The patch that this nanobody covered on its target, a YdhG-like domain-containing protein from Cohaesibacter, was a mix of loops, strands and helices. Lysines and arginines gave it plenty of positive charge, and among them lay a tryptophan and a cluster of prolines and tyrosines. Every structure and binding outcome here came from computation, and none was measured.

The target sequence: MTQSLDKMSKDVEAAFAAFPDPARMALLTVRRWIHEIAGARSDVGAIHEEVKWGQPSFATRPKTGCPIRLGMPKDGRSAALYVPCQSKLIAQLREHYDASPPANWQFEGKRAIHFDPTKPLPETELRHAITLGLTYYSAKRD

The starting nanobody: QVQLQESGGGLVQAGGSLRLSCAASGSITSDTEMGWYRQAPGKQREFVAISYGGDGDSAGSVKGRFTISRDNAKNTVYLQMNSLEPEDTAVYYCNVEVNFESYWGQGTQVTVSA

Folding the sequences together gives this model.
Amino acid sequence: MTQSLDKMSKDVEAAFAAFPDPARMALLTVRRWIHEIAGARSDVGAIHEEVKWGQPSFATRPKTGCPIRLGMPKDGRSAALYVPCQSKLIAQLREHYDASPPANWQFEGKRAIHFDPTKPLPETELRHAITLGLTYYSAKRD
Amino acid sequence: QVQLQESGGGLVQAGGSLRLSCAASGSITSDTEMGWYRQAPGKQREFVAISYGGDGDSAGSVKGRFTISRDNAKNTVYLQMNSLEPEDTAVYYCNVEVNFESYWGQGTQVTVSA
């Protein structure tokens, strides 16, 4: 398995550095999962990282998915995975997890999943959300 | 297609206020992300504020001084800029994301004199 994590650009590196720990380390872990999932799947385009709206942003080139952004909500303590409000991802995830909500997982509106970075991360569920985001256009329902 | 029209820039003394507007045409909904960036001479373009889904956020450097608001009926986003400082001098750009693609305005100059 080739680990092909590109060096962060200066502005992306600065955006991650500005997050306080433990949120910074949790968000870097989620960044690693984004790259792992993209690298393991032929139906996901190459990850292009940039800073968008002040947040690290991950887009696919070609456009197989929707952008994923990482940041901290206004509470100043949680970490979050953001998707565009125009996507249906949060609605899909709400429906999927309705009967069995993940530990350490809070939905926000149409755009975010919040998690407490001081607790074990909901890795399986976050990887699921990332996969849906990165394959937003390339995936078909089974 | 998205077209953007910015307005409201100009010259103002330090401590003053300006209100920028960006009217968008085309397929815009209340879920469309709209906001502002700025670029000062010799610097990279930087995030200022965003409006999304009935909420918004702003960069730390302008937090408490700049407020973003939105009129969905007019597809217009506003940036209220208070307590302006000379370091706020820049070209301010409207940015809109539609179908996960960015569209940019031509920019409006804001100049804050000491």

Residues are numbered sequentially along each chain, not by an antibody scheme. Each trial made one or two swaps in the working design, the best binder up to that point, and was compared with it.

Consider first Gly53Thr in CDR2, which was predicted to improve binding. Glycine had hardly reached the target's Cys85, whereas threonine packed against it. Nearby, the binder's Asp31 settled against the target's Gln86, and its Asp57 against the target's Lys74. A small side chain probably filled space that glycine had left empty. Thr53 joined the working design.

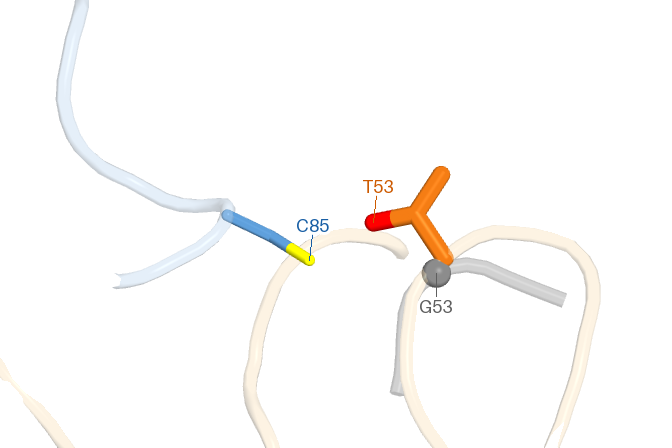
Gly53Thr beside the target's Cys85, with the old side chain in gray, the new one in orange and the target in blue. In every panel, a dashed line is a polar contact in that particular model; the text counts only contacts that most of the models share.

Our model suggested that Asp55Tyr, also in CDR2, greatly hindered recognition of the target. Aspartate had formed a salt bridge with the target's Lys74, while tyrosine only rested against it. The packing gained in the previous trial disappeared too, so the bulky ring may have shifted the loop as well as removing a charge pair. Asp55 stayed.

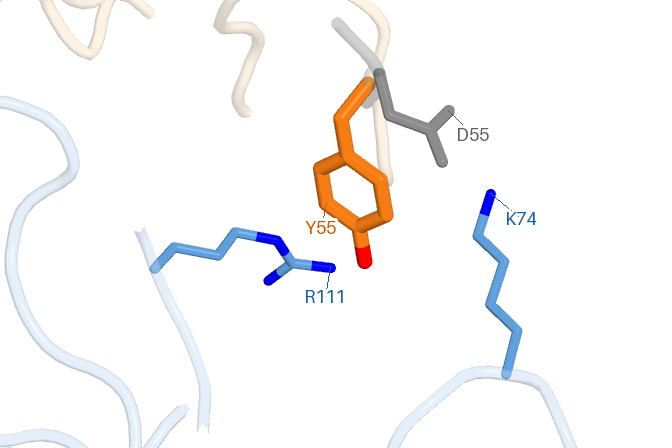
Asp55Tyr with the target's Lys74 and Arg111.

Engagement of the target by the Ile50Met variant was predicted to wane. Both side chains packed on the target's Trp53 from this CDR2 position, but with methionine the binder's Tyr52 lost its hydrogen bond to the target's Arg111, and Thr53 left the target's Cys85. The stiffer, branched isoleucine may have supported its neighbors better, and it was retained.

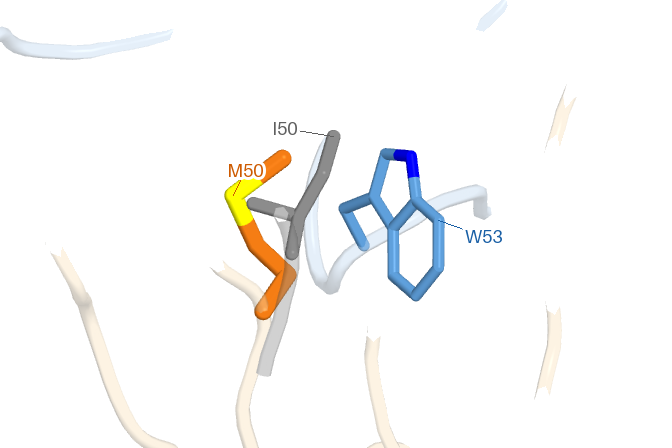
Ile50Met next to the target's Trp53.

Next came Gly56Arg in CDR2, which tended to worsen predicted binding. Position 56 hydrogen-bonded to the target's Lys74 through its backbone either way, and the arginine side chain found no partner, while the binder's Asp57 slipped off that lysine. Extra positive charge may have been unwelcome on this basic surface, or the loop may have needed glycine's flexibility. The swap was dropped.

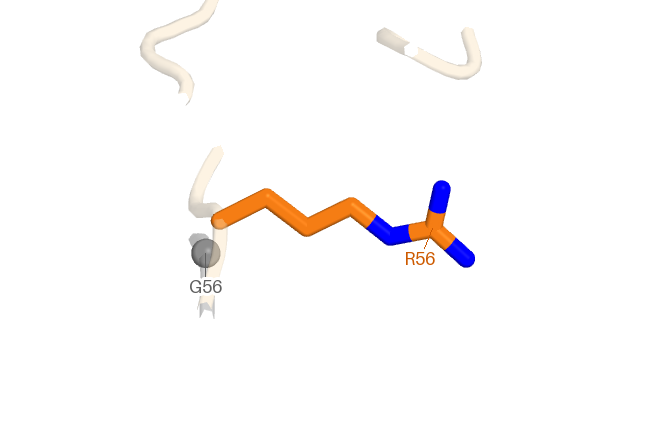
Gly56Arg, with no target residue near enough to be drawn.

The model indicated that Tyr52Arg, in the same loop, severely hindered recognition. Tyrosine had both packed on and hydrogen-bonded to the target's Arg111. Arginine kept the packing but replaced the hydrogen bond with a close approach of two positive charges. Repulsion was the likely cost, and the effect reached CDR3, where the binder's residues 97 and 99 lost their backbone hydrogen bonds to the target's Gln86. Tyr52 remained.

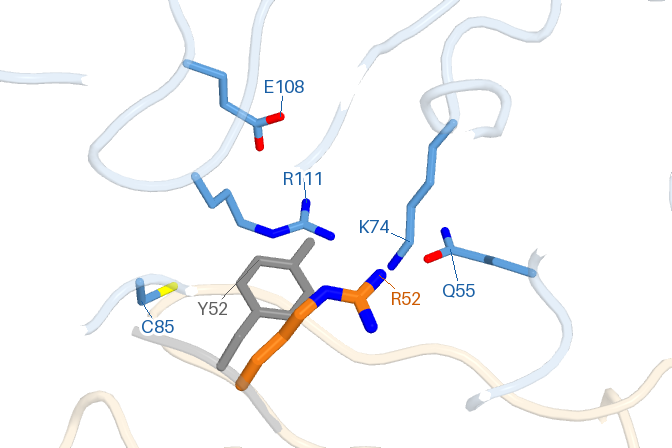
Tyr52Arg among the target's Gln55, Lys74, Cys85, Glu108 and Arg111.

For the Val98Gly variant, modelled engagement fell sharply. This CDR3 valine had only grazed the target's Gln86, and glycine only grazed the target's Trp53, but the nanobody now docked in a different pose. The residue's own contacts did not explain the loss. Valine perhaps held the loop in shape, and it was kept.

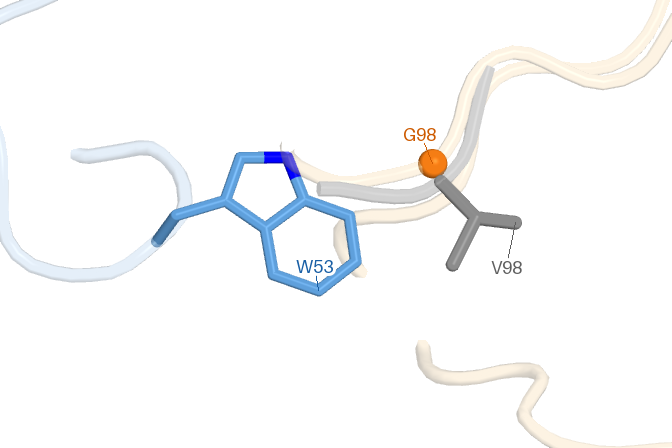
Val98Gly near the target's Trp53, with the old binder laid onto the new pose.

Consider the pair Asp55His in CDR2 and Phe100Gly in CDR3, which together worsened predicted binding. Histidine gave up the salt bridge to the target's Lys74 and just brushed its Glu108. Phenylalanine had nestled among the target's Cys66, Pro67, Pro84, Tyr136 and Tyr137, whereas glycine scarcely reached the prolines. Either loss could have mattered, and neither swap was carried forward.

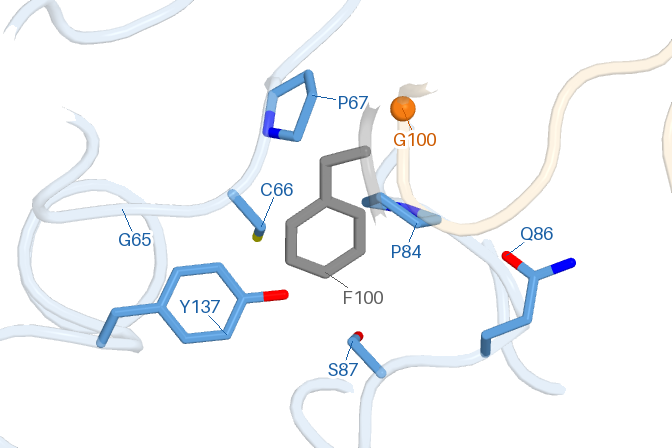
Phe100Gly with the target's Gly65, Cys66, Pro67, Pro84, Gln86, Ser87 and Tyr137.

Our model suggested that Gly35Leu, in CDR1, badly hindered recognition. Glycine had been in faint contact with the target's Trp53, and with leucine no reliable complex emerged. The binder's Tyr37, Phe47 and Ile50 all packed around that tryptophan, so the absence of a side chain at 35 plausibly left room for its ring. Gly35 stayed.

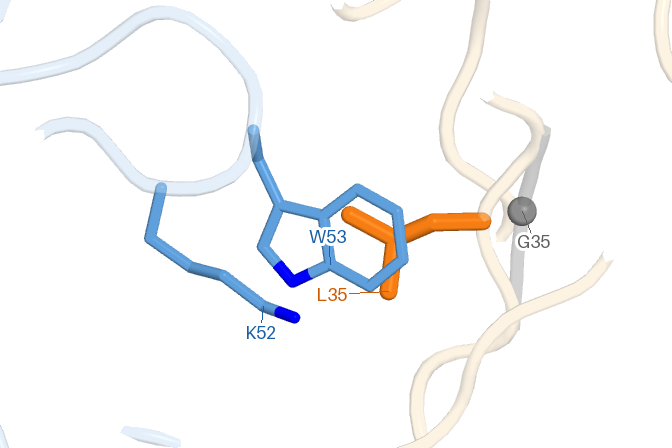
Gly35Leu by the target's Lys52 and Trp53, with the variant laid onto the earlier design's pose.

With Tyr52Trp and Asp55Trp together in CDR2, predicted engagement dropped steeply. The original residues had held the target's Arg111 and Lys74, respectively, but the variant could not be placed with confidence, leaving no new contacts to read. Two large rings so close together may have crowded the loop. Both swaps were set aside.

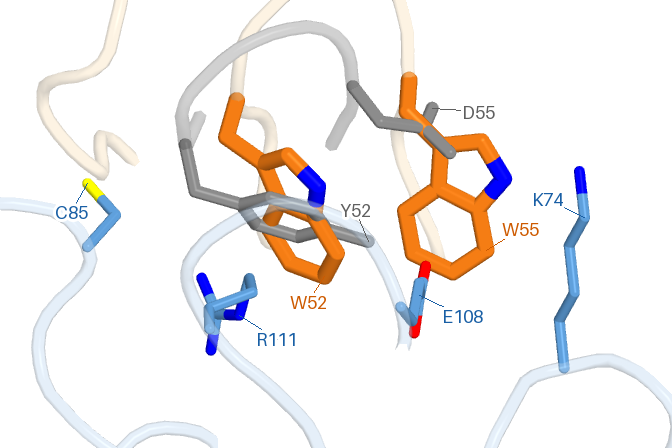
Tyr52Trp and Asp55Trp with the target's Lys74, Cys85, Glu108 and Arg111.

Then came Tyr52Trp with Phe100Asp, a CDR2 and CDR3 pairing that left predicted binding about the same. Tryptophan packed on the target's Lys74 and Arg111, and hydrogen-bonded to its Glu108 instead of Arg111. Aspartate surrendered much of phenylalanine's packing but made a salt bridge with the target's Lys63 and a hydrogen bond to its Tyr137. Gains and losses may have cancelled. Since Trp52 was accommodated here, Trp55 became the likelier source of trouble in the previous trial. The working design did not change.

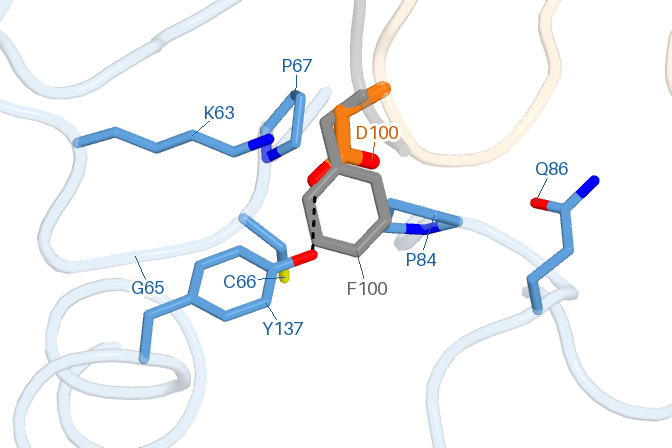
Phe100Asp with the target's Lys63, Gly65, Cys66, Pro67, Pro84, Gln86 and Tyr137.

According to the model, Ser102Lys in CDR3 strongly hindered recognition. Serine had hydrogen-bonded to the target's Lys52, and the lysine variant yielded no trustworthy pose. A long, positive side chain aimed at another lysine was a likely cause, and serine was retained.

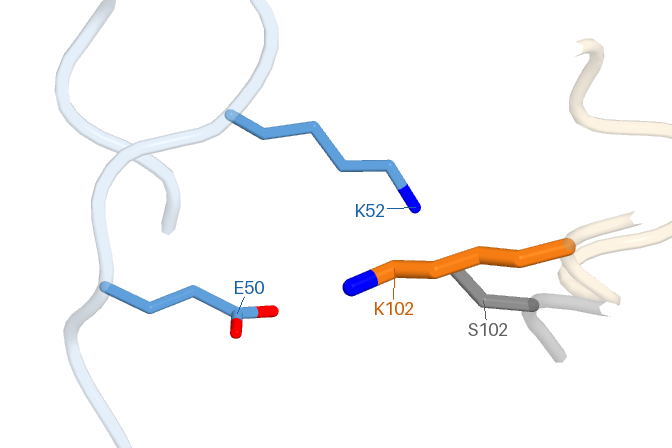
Ser102Lys near the target's Glu50 and Lys52.

Engagement by the Asn95Glu variant was predicted to intensify. At the base of CDR3, asparagine had hydrogen-bonded to the target's Lys52 and packed on its Trp53. Glutamate turned the first contact into a salt bridge, kept the packing and added a hydrogen bond to the tryptophan. Meanwhile the binder's Glu33 traded its bonds with the target's Trp53 and Arg69 for hydrogen bonds to Gln86 and the Cys85 backbone. The added charge and this rearrangement may both have helped. Glu95 entered the working design.

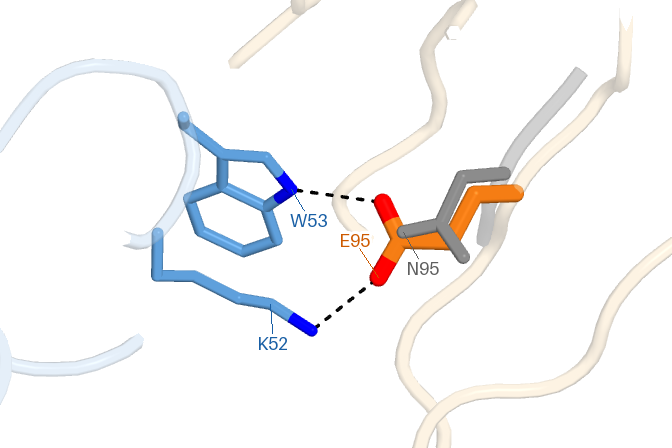
Asn95Glu with the target's Lys52 and Trp53.

Consider Glu33Leu in CDR1, which made predicted binding much worse. Leucine still packed on the target's Trp53, but it lost contact with the target's Cys85 and could not make glutamate's hydrogen bonds to that residue and Gln86. The binder's Asp31 and Thr53 lost packing as well. This spot seemed to need a polar tip, and Glu33 stayed.

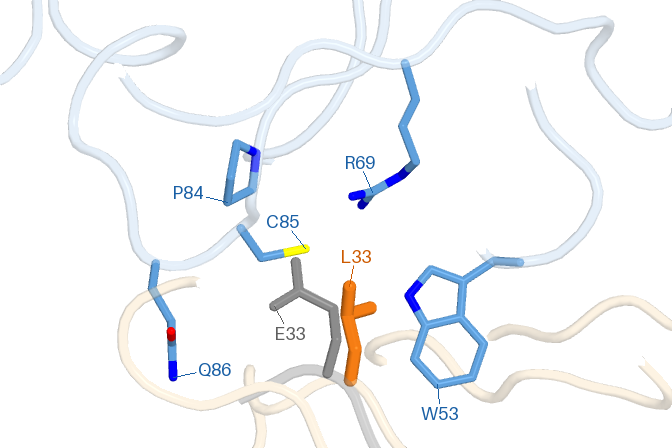
Glu33Leu among the target's Trp53, Arg69, Pro84, Cys85 and Gln86.

Our model suggested that Phe100His, in CDR3, greatly hindered recognition. Histidine kept much of the packing and hydrogen-bonded to the target's Tyr137, but lost touch with its Gln86 and Tyr136. The smaller, more polar ring perhaps fitted less well without offering the salt bridge that aspartate had made. That reading was tentative, since even glycine here, in its paired trial, had cost less. Phe100 was kept.

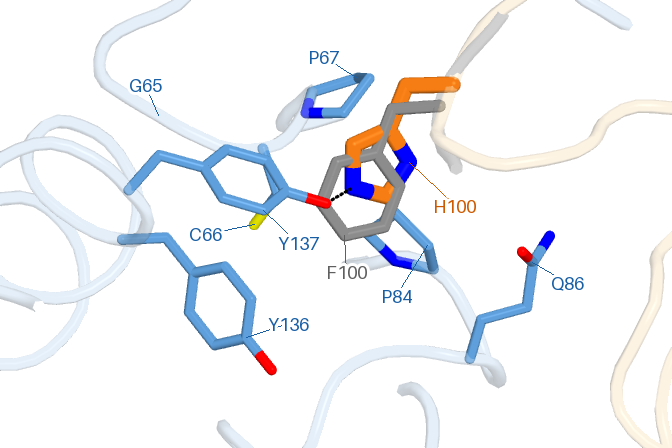
Phe100His with the target's Gly65, Cys66, Pro67, Pro84, Gln86, Tyr136 and Tyr137.

With Ser58Asp in CDR2 and Glu97Asp in CDR3, computed engagement strengthened. Serine had made no lasting contact, whereas Asp58 hydrogen-bonded through its backbone to the target's Lys74, and the binder's Asp55 lost its salt bridge there. The shorter Asp97 preserved glutamate's salt bridge to the target's Lys52, its packing on Trp53 and its backbone bond to Gln86, while the binder's Phe100 gained contact with the target's Ser87. Added negative charge or a closer CDR3 fit could have been responsible, but neither swap was tested alone. Both were carried forward.

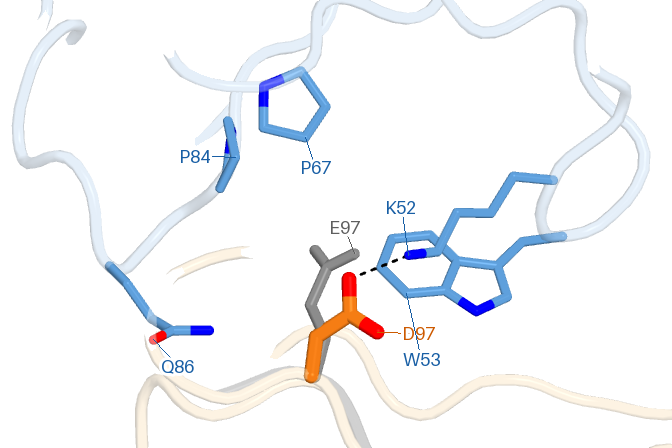
Glu97Asp with the target's Lys52, Trp53, Pro67, Pro84 and Gln86.

That made the best design overall the one carrying Gly53Thr, Ser58Asp, Asn95Glu and Glu97Asp. It had a confidently modelled interface and was predicted to bind far better than the starting nanobody.

Its sequence: QVQLQESGGGLVQAGGSLRLSCAASGSITSDTEMGWYRQAPGKQREFVAISYTGDGDDAGSVKGRFTISRDNAKNTVYLQMNSLEPEDTAVYYCEVDVNFESYWGQGTQVTVSA

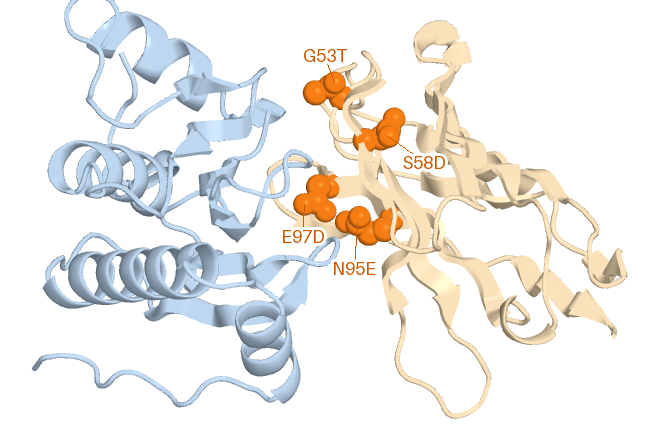
The final complex, with the target in pale blue, the binder in pale orange and the side chains that differ from the start as orange spheres.

For this target, the predictions favored a binder that enclosed the target's Trp53 with Tyr37, Phe47, Ile50 and Tyr52, left room at Gly35 and offered a hydrogen bond from Glu95. At the target's Cys85 and Gln86, they favored the small Thr53 and the polar Glu33. Phe100 suited the target's proline and tyrosine cluster, although aspartate there was tolerated alongside Trp52.

Around these contacts, the predictions favored acidic and small polar side chains. In the final model, the binder's Asp31, Asp57, Asp97 and Glu101 paired with the target's Lys110, Arg111, Lys52 and Lys63, respectively, and Ser102 also bonded to Lys52. Individual charge pairs were sometimes dispensable, since those of Asp55 and Glu95 were absent from that model. The changes to avoid, by these predictions, were positive charge at binder positions 52, 56 and 102, bulk at 35 and 55, leucine at 33, methionine at 50, histidine at 100 and glycine in place of Val98.